A lone proline, set in a helix amid greasy side chains and a rim rich in arginine and lysine, was the most distinctive residue of this binding site. The target was an autoinducer synthetase family protein from Micavibrio aeruginosavorus, possibly just one domain of it.

Target sequence: MVVAVSIENAHEYGDIIPSIYRLRHQAFQVRQSYDVPFYKGMEYDVYDTPATTYLACRDESGVVRGCTRLFPTTRPYMIENLWPNAVTSMSLPHAEDIWECSRFCIDKNQSVHIRRKIHGELLTAFLEFGLENNISWMIGVMTPPIWKAVFIRSGWPIEFLGPIHQLNEREGILVGKIDINKKILTSVREKFGVQGSVFEENNAKQERKRA

Starting minibinder sequence: MDLFDFFYENLKNKGYDEKDIELAKSDAEYFFGALENADTKEERKEELQDIMKIFSKFIPKEGLKELLEELNSDKGDYSEYKEIIKEFLKEVLK

Folding the sequences together gives this model.
């Protein structure tokens, strides 16, 4: 199950924000080209703001085991500030219906079954959140193999907005257009065997209605 | 110990750059998950090929040759995938 966390509701979820930042530290500290800051085992940057929404999967102890970050393109966002030249096929977006996603990660120390479940829940959550909030697409940045494994092999076709942008001798990134629509939602749900909403709030409301 | 731990420990012990090994691990992370969920031999082969392509990007040919030698000497824990990986490494190292 997934929670959408922002400044408006973070107080309801205990240590969820530090738990997100600790998972990000585990996942991204090797990515020296990202210039990723950290403090006491937590990774966060200037795009972790009141305008940010996180999608997070917690384990039974409340520890975040999978997450991603969503940010509105109506504010200065990471891709336009750090890698404007990685987008060559269009102007950098600034619109209410276009958001940036970043920092997709799943705890590599969880079992493969748990990681697969979290993977399907997070992709479904992208689509549920996007549709609920009238988001047409998200702009994202990942390495080519991460794009392939996370999105493309999950039944979610990706349009790349430029060629591979080299960060150094070893690392290249692609900026991608992540379309949000019901056809893709159906495809992703089928691929992962996901039924119904993945959001805890929606399932909690359903359970109270039936009680 | 899974296949990734085998690669990591052998490359690290041979003195290959830990940042390159960690970058390969990071890029390959979700392919290892897909490998364990694969239903057919052909799907497993495709996932293993992608994992090996990622490692070959970061690890020099000498390191890949050393991995092949360790796989050839290994008696046990990786038998399910061992022959597919050996075949791939032999093709890459031709």

All structures and all verdicts on binding came from computation, and none was measured.

The proline was the target's P145, and the binder's second and third helices lay across the site around it. The binder had 94 residues, so any higher number below belongs to the target. Each mutant was made from the reference, the best design up to that point, and compared with it.

## Mutant 1: E22Y

The binder's E22, in helix 2, rested against the target's V30. Tyrosine in its place was predicted to bind worse. The ring still met that valine, but the pose shifted: the binder's L23 lost touch with the target's V30 and E171, and its S26 lost a hydrogen bond to the target's R31. The bulkier side chain probably unsettled its neighbours.

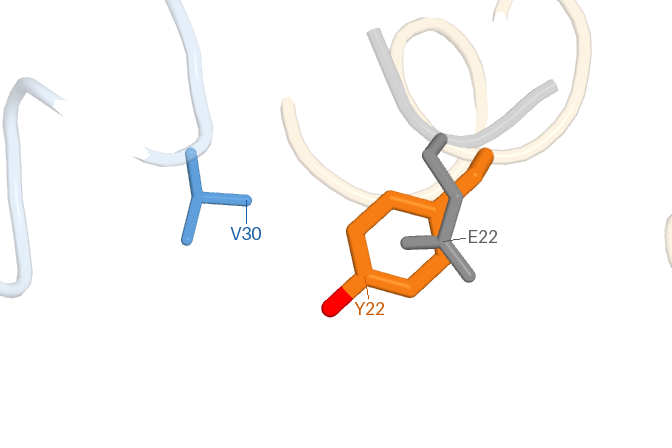
E22Y beside the target's V30, with the old binder laid onto the new pose, the old side chain gray, the new one orange and target residues blue. In every panel, a dashed line is a polar contact in that particular model; a bond that most other predictions lack is treated as absent in the text.

## Mutant 2: N37E

N37, in binder helix 2, leaned on R116 without a charge to offer it. Changing it to glutamate was expected to enhance affinity. E37 kept the contact and added a salt bridge to R116, the likely source of the gain, while the binder's E22 paired with K108. This mutant became the reference.

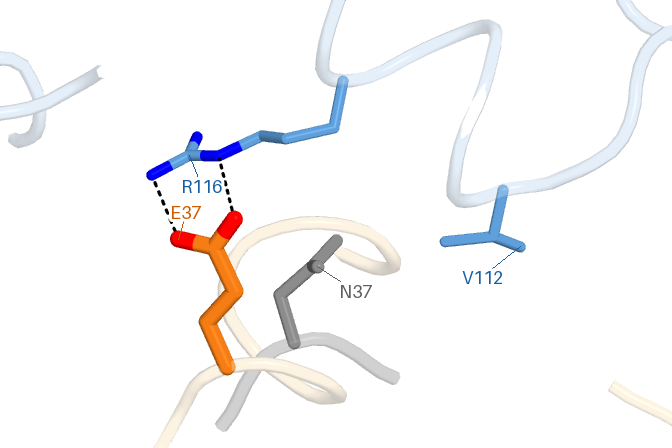
N37E with the target's V112 and R116.

## Mutant 3: E37A

The binder's new E37, salt-bridged to R116, was next trimmed to alanine. The mutation was predicted to be harmful. A37 still touched the arginine but could not pair with its charge, which supported the idea that the carboxylate mattered more than contact alone.

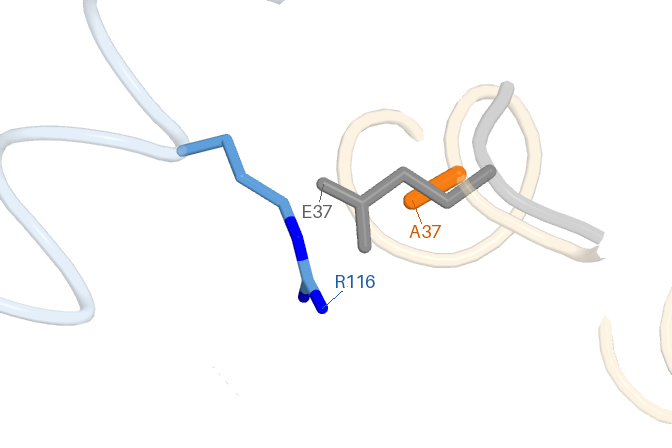
E37A with the target's R116.

## Mutant 4: F32W

The binder's F32, in helix 2, lay against V112. With tryptophan there, the design was predicted to bind worse. The larger ring met the same valine and found no new partner. The binder's E22 lost its bridge to K108, but the contacts offered no clear explanation.

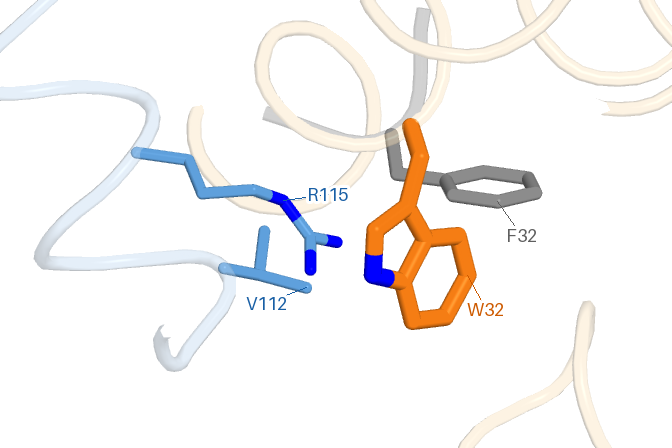
F32W near the target's V112 and R115.

## Mutant 5: E46S

E46, in binder helix 3, only grazed R153. Serine was predicted to be harmless, leaving binding about the same. S46 made a hydrogen bond to R153, perhaps a fair trade for a loosely placed charge. The E22 bridge to K108 vanished here too, so its loss alone seemed a poor explanation for any setback. The reference stayed.

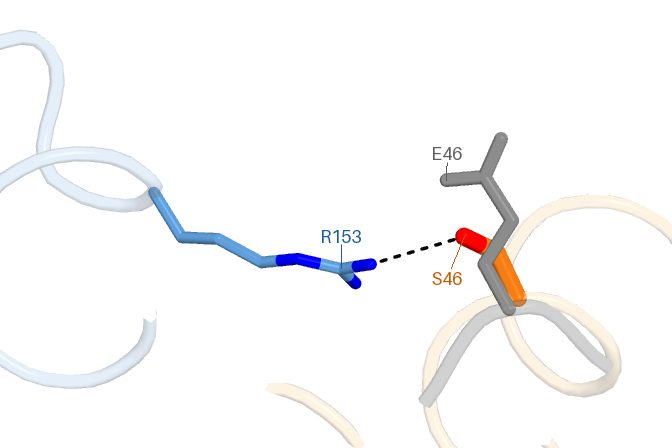
E46S with the target's R153.

## Mutant 6: D20M

The binder's D20, in helix 2, touched R170 and formed a salt bridge with it. Methionine was expected to reduce affinity. M20 kept the contact without the charge pairing, and the binder's D27 lost its hydrogen bond to T143. A greasy chain was apparently a poor substitute for an acid beside this loop arginine.

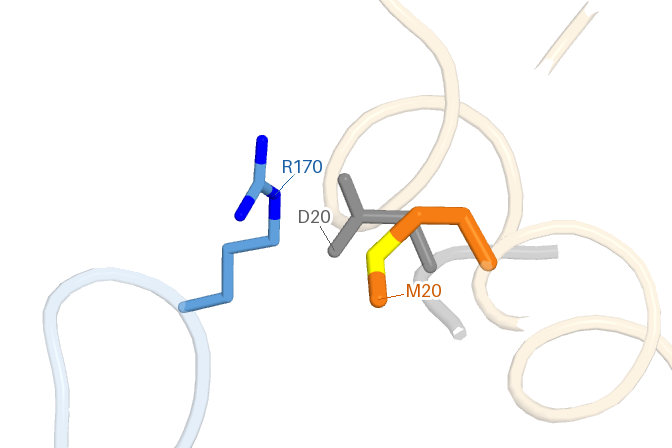
D20M with the target's R170.

## Mutant 7: F31L

The binder's F31, in helix 2, spread its ring over P145, K148 and A149. The leucine mutant was predicted to bind far worse. Of those partners L31 reached only A149, and the binder's F32 came away from V112. Leucine is also hydrophobic, so the likely deficit was shape: a broad, flat ring could cover the proline and the lysine's hydrocarbon stem together.

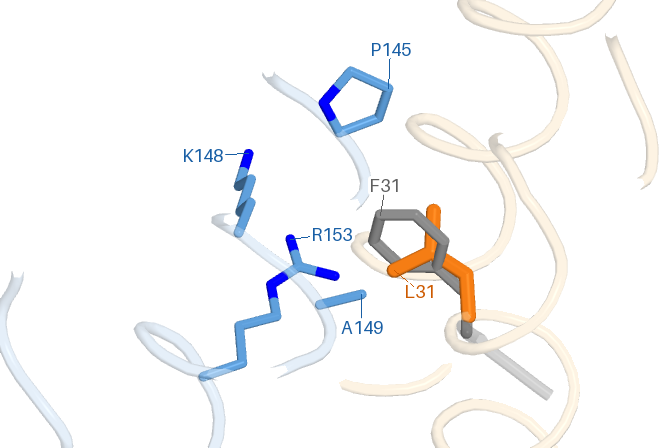
F31L with the target's P145, K148, A149 and R153.

## Mutant 8: G33R

G33, in binder helix 2, made only glancing contact with V112 and R116. Arginine was expected to leave affinity about unchanged. R33 lay along V112, R115, R116 and H119, hydrogen bonding to H119 and the R115 backbone. However, it brought positive charge near R116, and the binder's Y30 lost its hydrogen bond to the I106 backbone. Gains and costs plausibly cancelled, and glycine was kept.

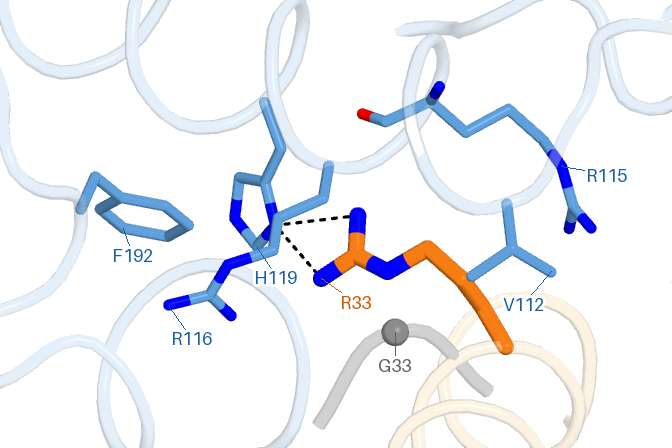
G33R among the target's V112, R115, R116 and H119.

## Mutant 9: E36L

The binder's E36, in helix 2, sat against V112. Replacing it with leucine was predicted to be harmful. L36 touched both V112 and H113, while the binder's F32 lost contact with the valine. Leucine may have displaced that neighbour, or removed a useful negative charge near the target's arginines.

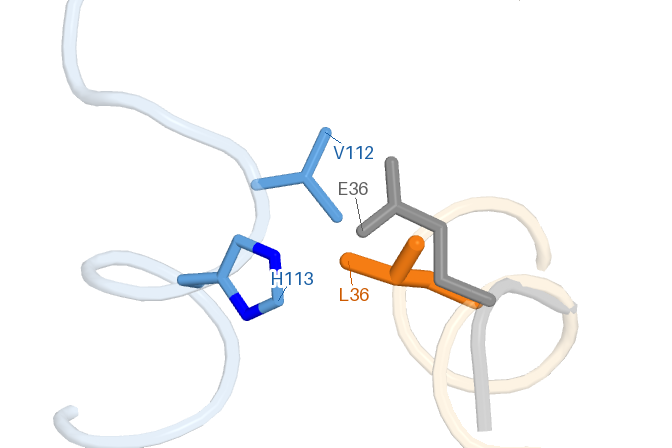
E36L with the target's V112 and H113.

## Mutant 10: K19H

K19, in binder helix 2, just brushed the target's V30. Histidine was predicted to be harmless, with no real gain. H19 touched the target's V30 and Q32 and hydrogen bonded to the valine's backbone, but the binder's E22 let go of that valine. One contact seemed to replace another, and the reference stood.

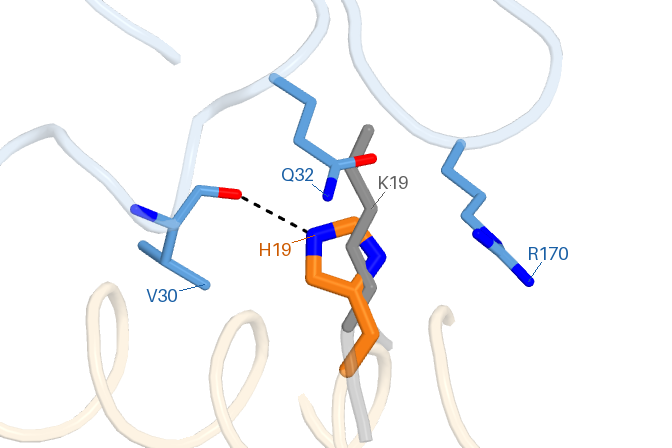
K19H near the target's V30, Q32 and R170.

## Mutant 11: A34F

The binder's A34, in helix 2, had only faint contact with R116. Phenylalanine here was expected to reduce affinity. The ring reached F104, C105, I106, I146 and V150, but the pose shifted, bringing the binder's D27 close to the like-charged E171. Most of that hydrophobic patch had been the seat of the binder's Y30 in the starting design, so the new ring probably fitted only by disturbing the existing arrangement.

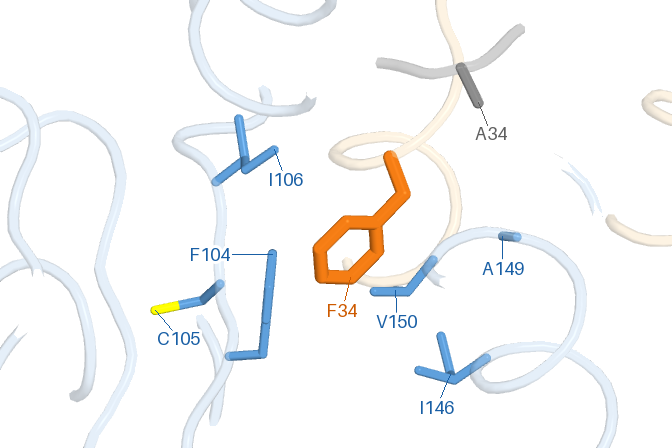
A34F with the target's F104, C105, I106, I146 and V150, the old binder laid onto the new pose.

## Mutant 12: I54V

I54, in binder helix 3, rested on P145. Shortening it to valine was predicted to be helpful. V54 still touched the proline and no new contact appeared, so the contacts did not explain the gain. A smaller side chain may simply have fitted more comfortably. The reference now carried N37E+I54V.

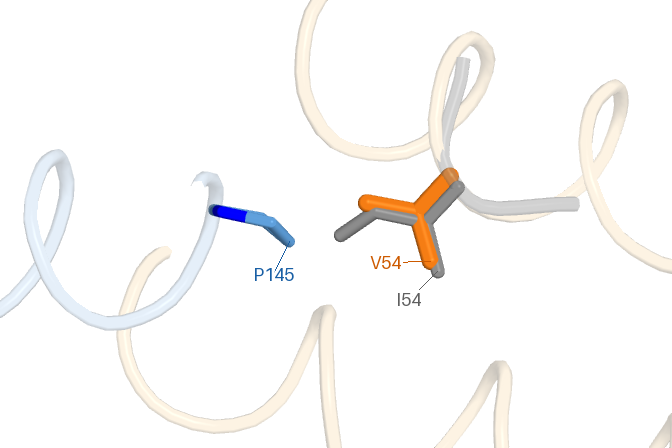
I54V with the target's P145.

## Mutant 13: K25A

The binder's K25, in helix 2, had no lasting contact with the target. The alanine mutant was predicted to bind better. A25 itself scarcely met K108, but the binder's N-terminal end engaged: D2 touched V112 and hydrogen bonded to its backbone, and F4 settled against K108. Some contacts with R170 were lost. Removing a long, positive side chain near K108 may have eased repulsion and made room. K25A joined the reference.

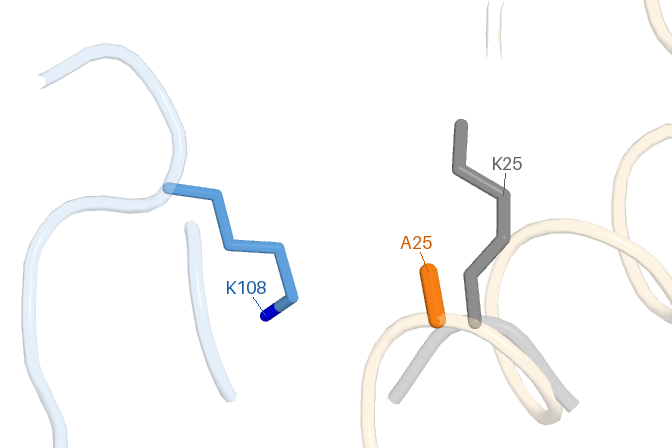
K25A with the target's K108.

## Mutant 14: A34F

The binder's A34, still only skimming R116, was changed to phenylalanine in the updated reference. This time the design was predicted to bind far worse. F34 met H119, A149 and V150, the pose shifted again, and the binder's D27 once more approached E171. The binder's D2 and F4 also lost their new holds on V112 and K108, which may explain the heavier penalty. In both backgrounds, the position seemed too tight for a ring.

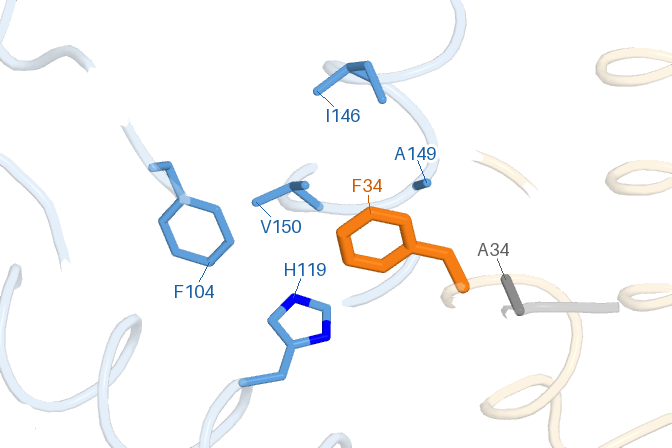
A34F with the target's H119, A149 and V150, the old binder laid onto the new pose.

## Mutant 15: D50H

D50, in binder helix 3, formed salt bridges with both K148 and R153. Histidine was predicted to be harmful. H50 touched both residues but bridged neither. The binder's E46 picked up a salt bridge to R153, apparently too little to replace an acid shared between the positive side chains.

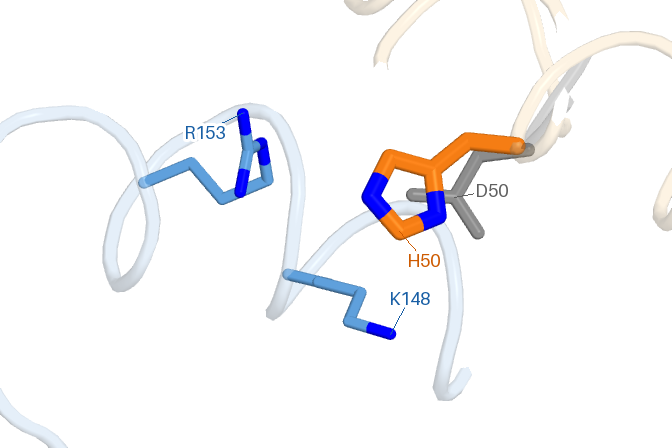
D50H with the target's K148 and R153.

## Mutant 16: E47R

The binder's E47, also in helix 3, lay against R153 in a salt bridge. Reversing its charge with arginine was expected to reduce affinity. R47 stayed next to R153, turning attraction into likely repulsion. Farther off, the binder's E29 lost its salt bridge to K108.

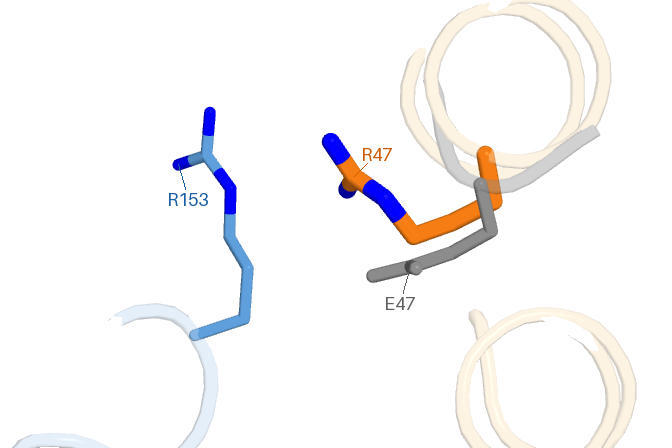
E47R with the target's R153.

## Mutant 17: D50E

The binder's D50, paired with K148 and R153, was lengthened by one methylene to glutamate. This mutant was predicted to bind worse. E50 kept both bridges, yet the binder's L23 left E171 and its E29 left K108. Together with the histidine result, this suggested that position 50 needed both a negative charge and aspartate's short reach.

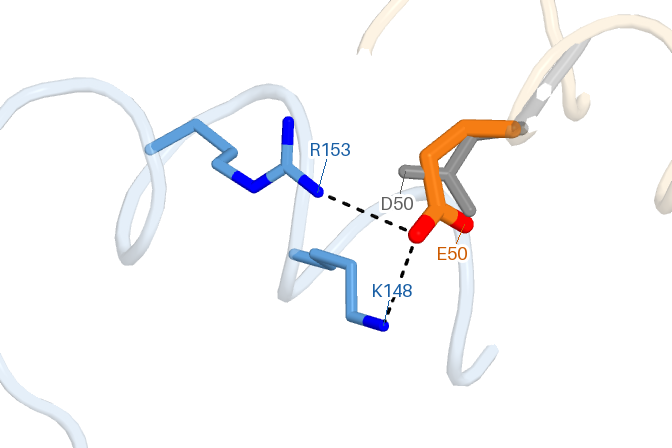
D50E with the target's K148 and R153.

## Mutant 18: E37D

The binder's E37, salt-bridged to R116, was shortened to aspartate. The change was predicted to be harmless, with binding about level. D37 preserved both the contact and the bridge. Since either acid outdid asparagine or alanine, charge seemed to matter more than length here. Glutamate was retained.

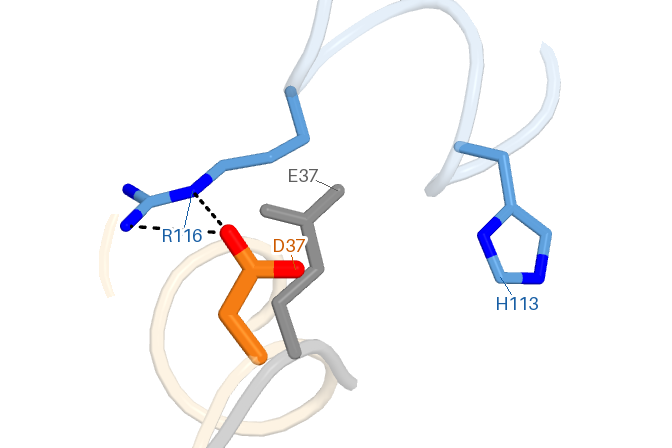
E37D near the target's H113 and R116.

## What the predictions favored

The best design overall carried K25A+N37E+I54V. It was predicted to bind far better than the starting design, with a confidently modelled interface.

Final sequence: MDLFDFFYENLKNKGYDEKDIELAASDAEYFFGALEEADTKEERKEELQDIMKVFSKFIPKEGLKELLEELNSDKGDYSEYKEIIKEFLKEVLK

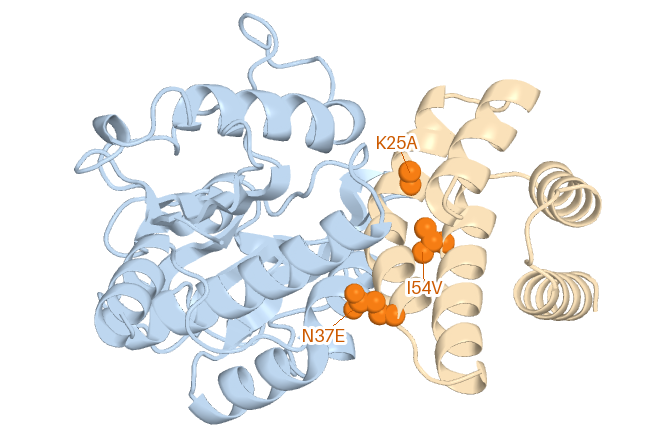
The whole final complex, with the target pale blue, the binder pale orange and the side chains that differ from the start as orange spheres.

At the hydrophobic centre, the predictions favored an aromatic ring at binder position 31, covering P145, K148 and A149, and valine over isoleucine at 54 beside the proline. The binder's Y30 lay against F104, I106, A149 and V150 and hydrogen bonded to the I106 backbone, while its S26 and D27 held the target's R31. Those three binder residues were never mutated, so their importance rested on modelled contacts alone.

Around the positive rim, the predictions favored acids on the binder: aspartate at 20 for R170, either acid at 37 for R116, glutamate at 47 for R153, and specifically aspartate at 50 for K148 and R153. Alanine was preferred to lysine at 25, near K108.

The things to avoid were removing or reversing those paired charges, shrinking the ring at 31, placing leucine at 36, and adding aromatic bulk at 22, 32 or especially 34. Extra contacts at 19, 33 and 46 brought no predicted gain. The models favored matched charge and an undisturbed fit over simply touching more of the target.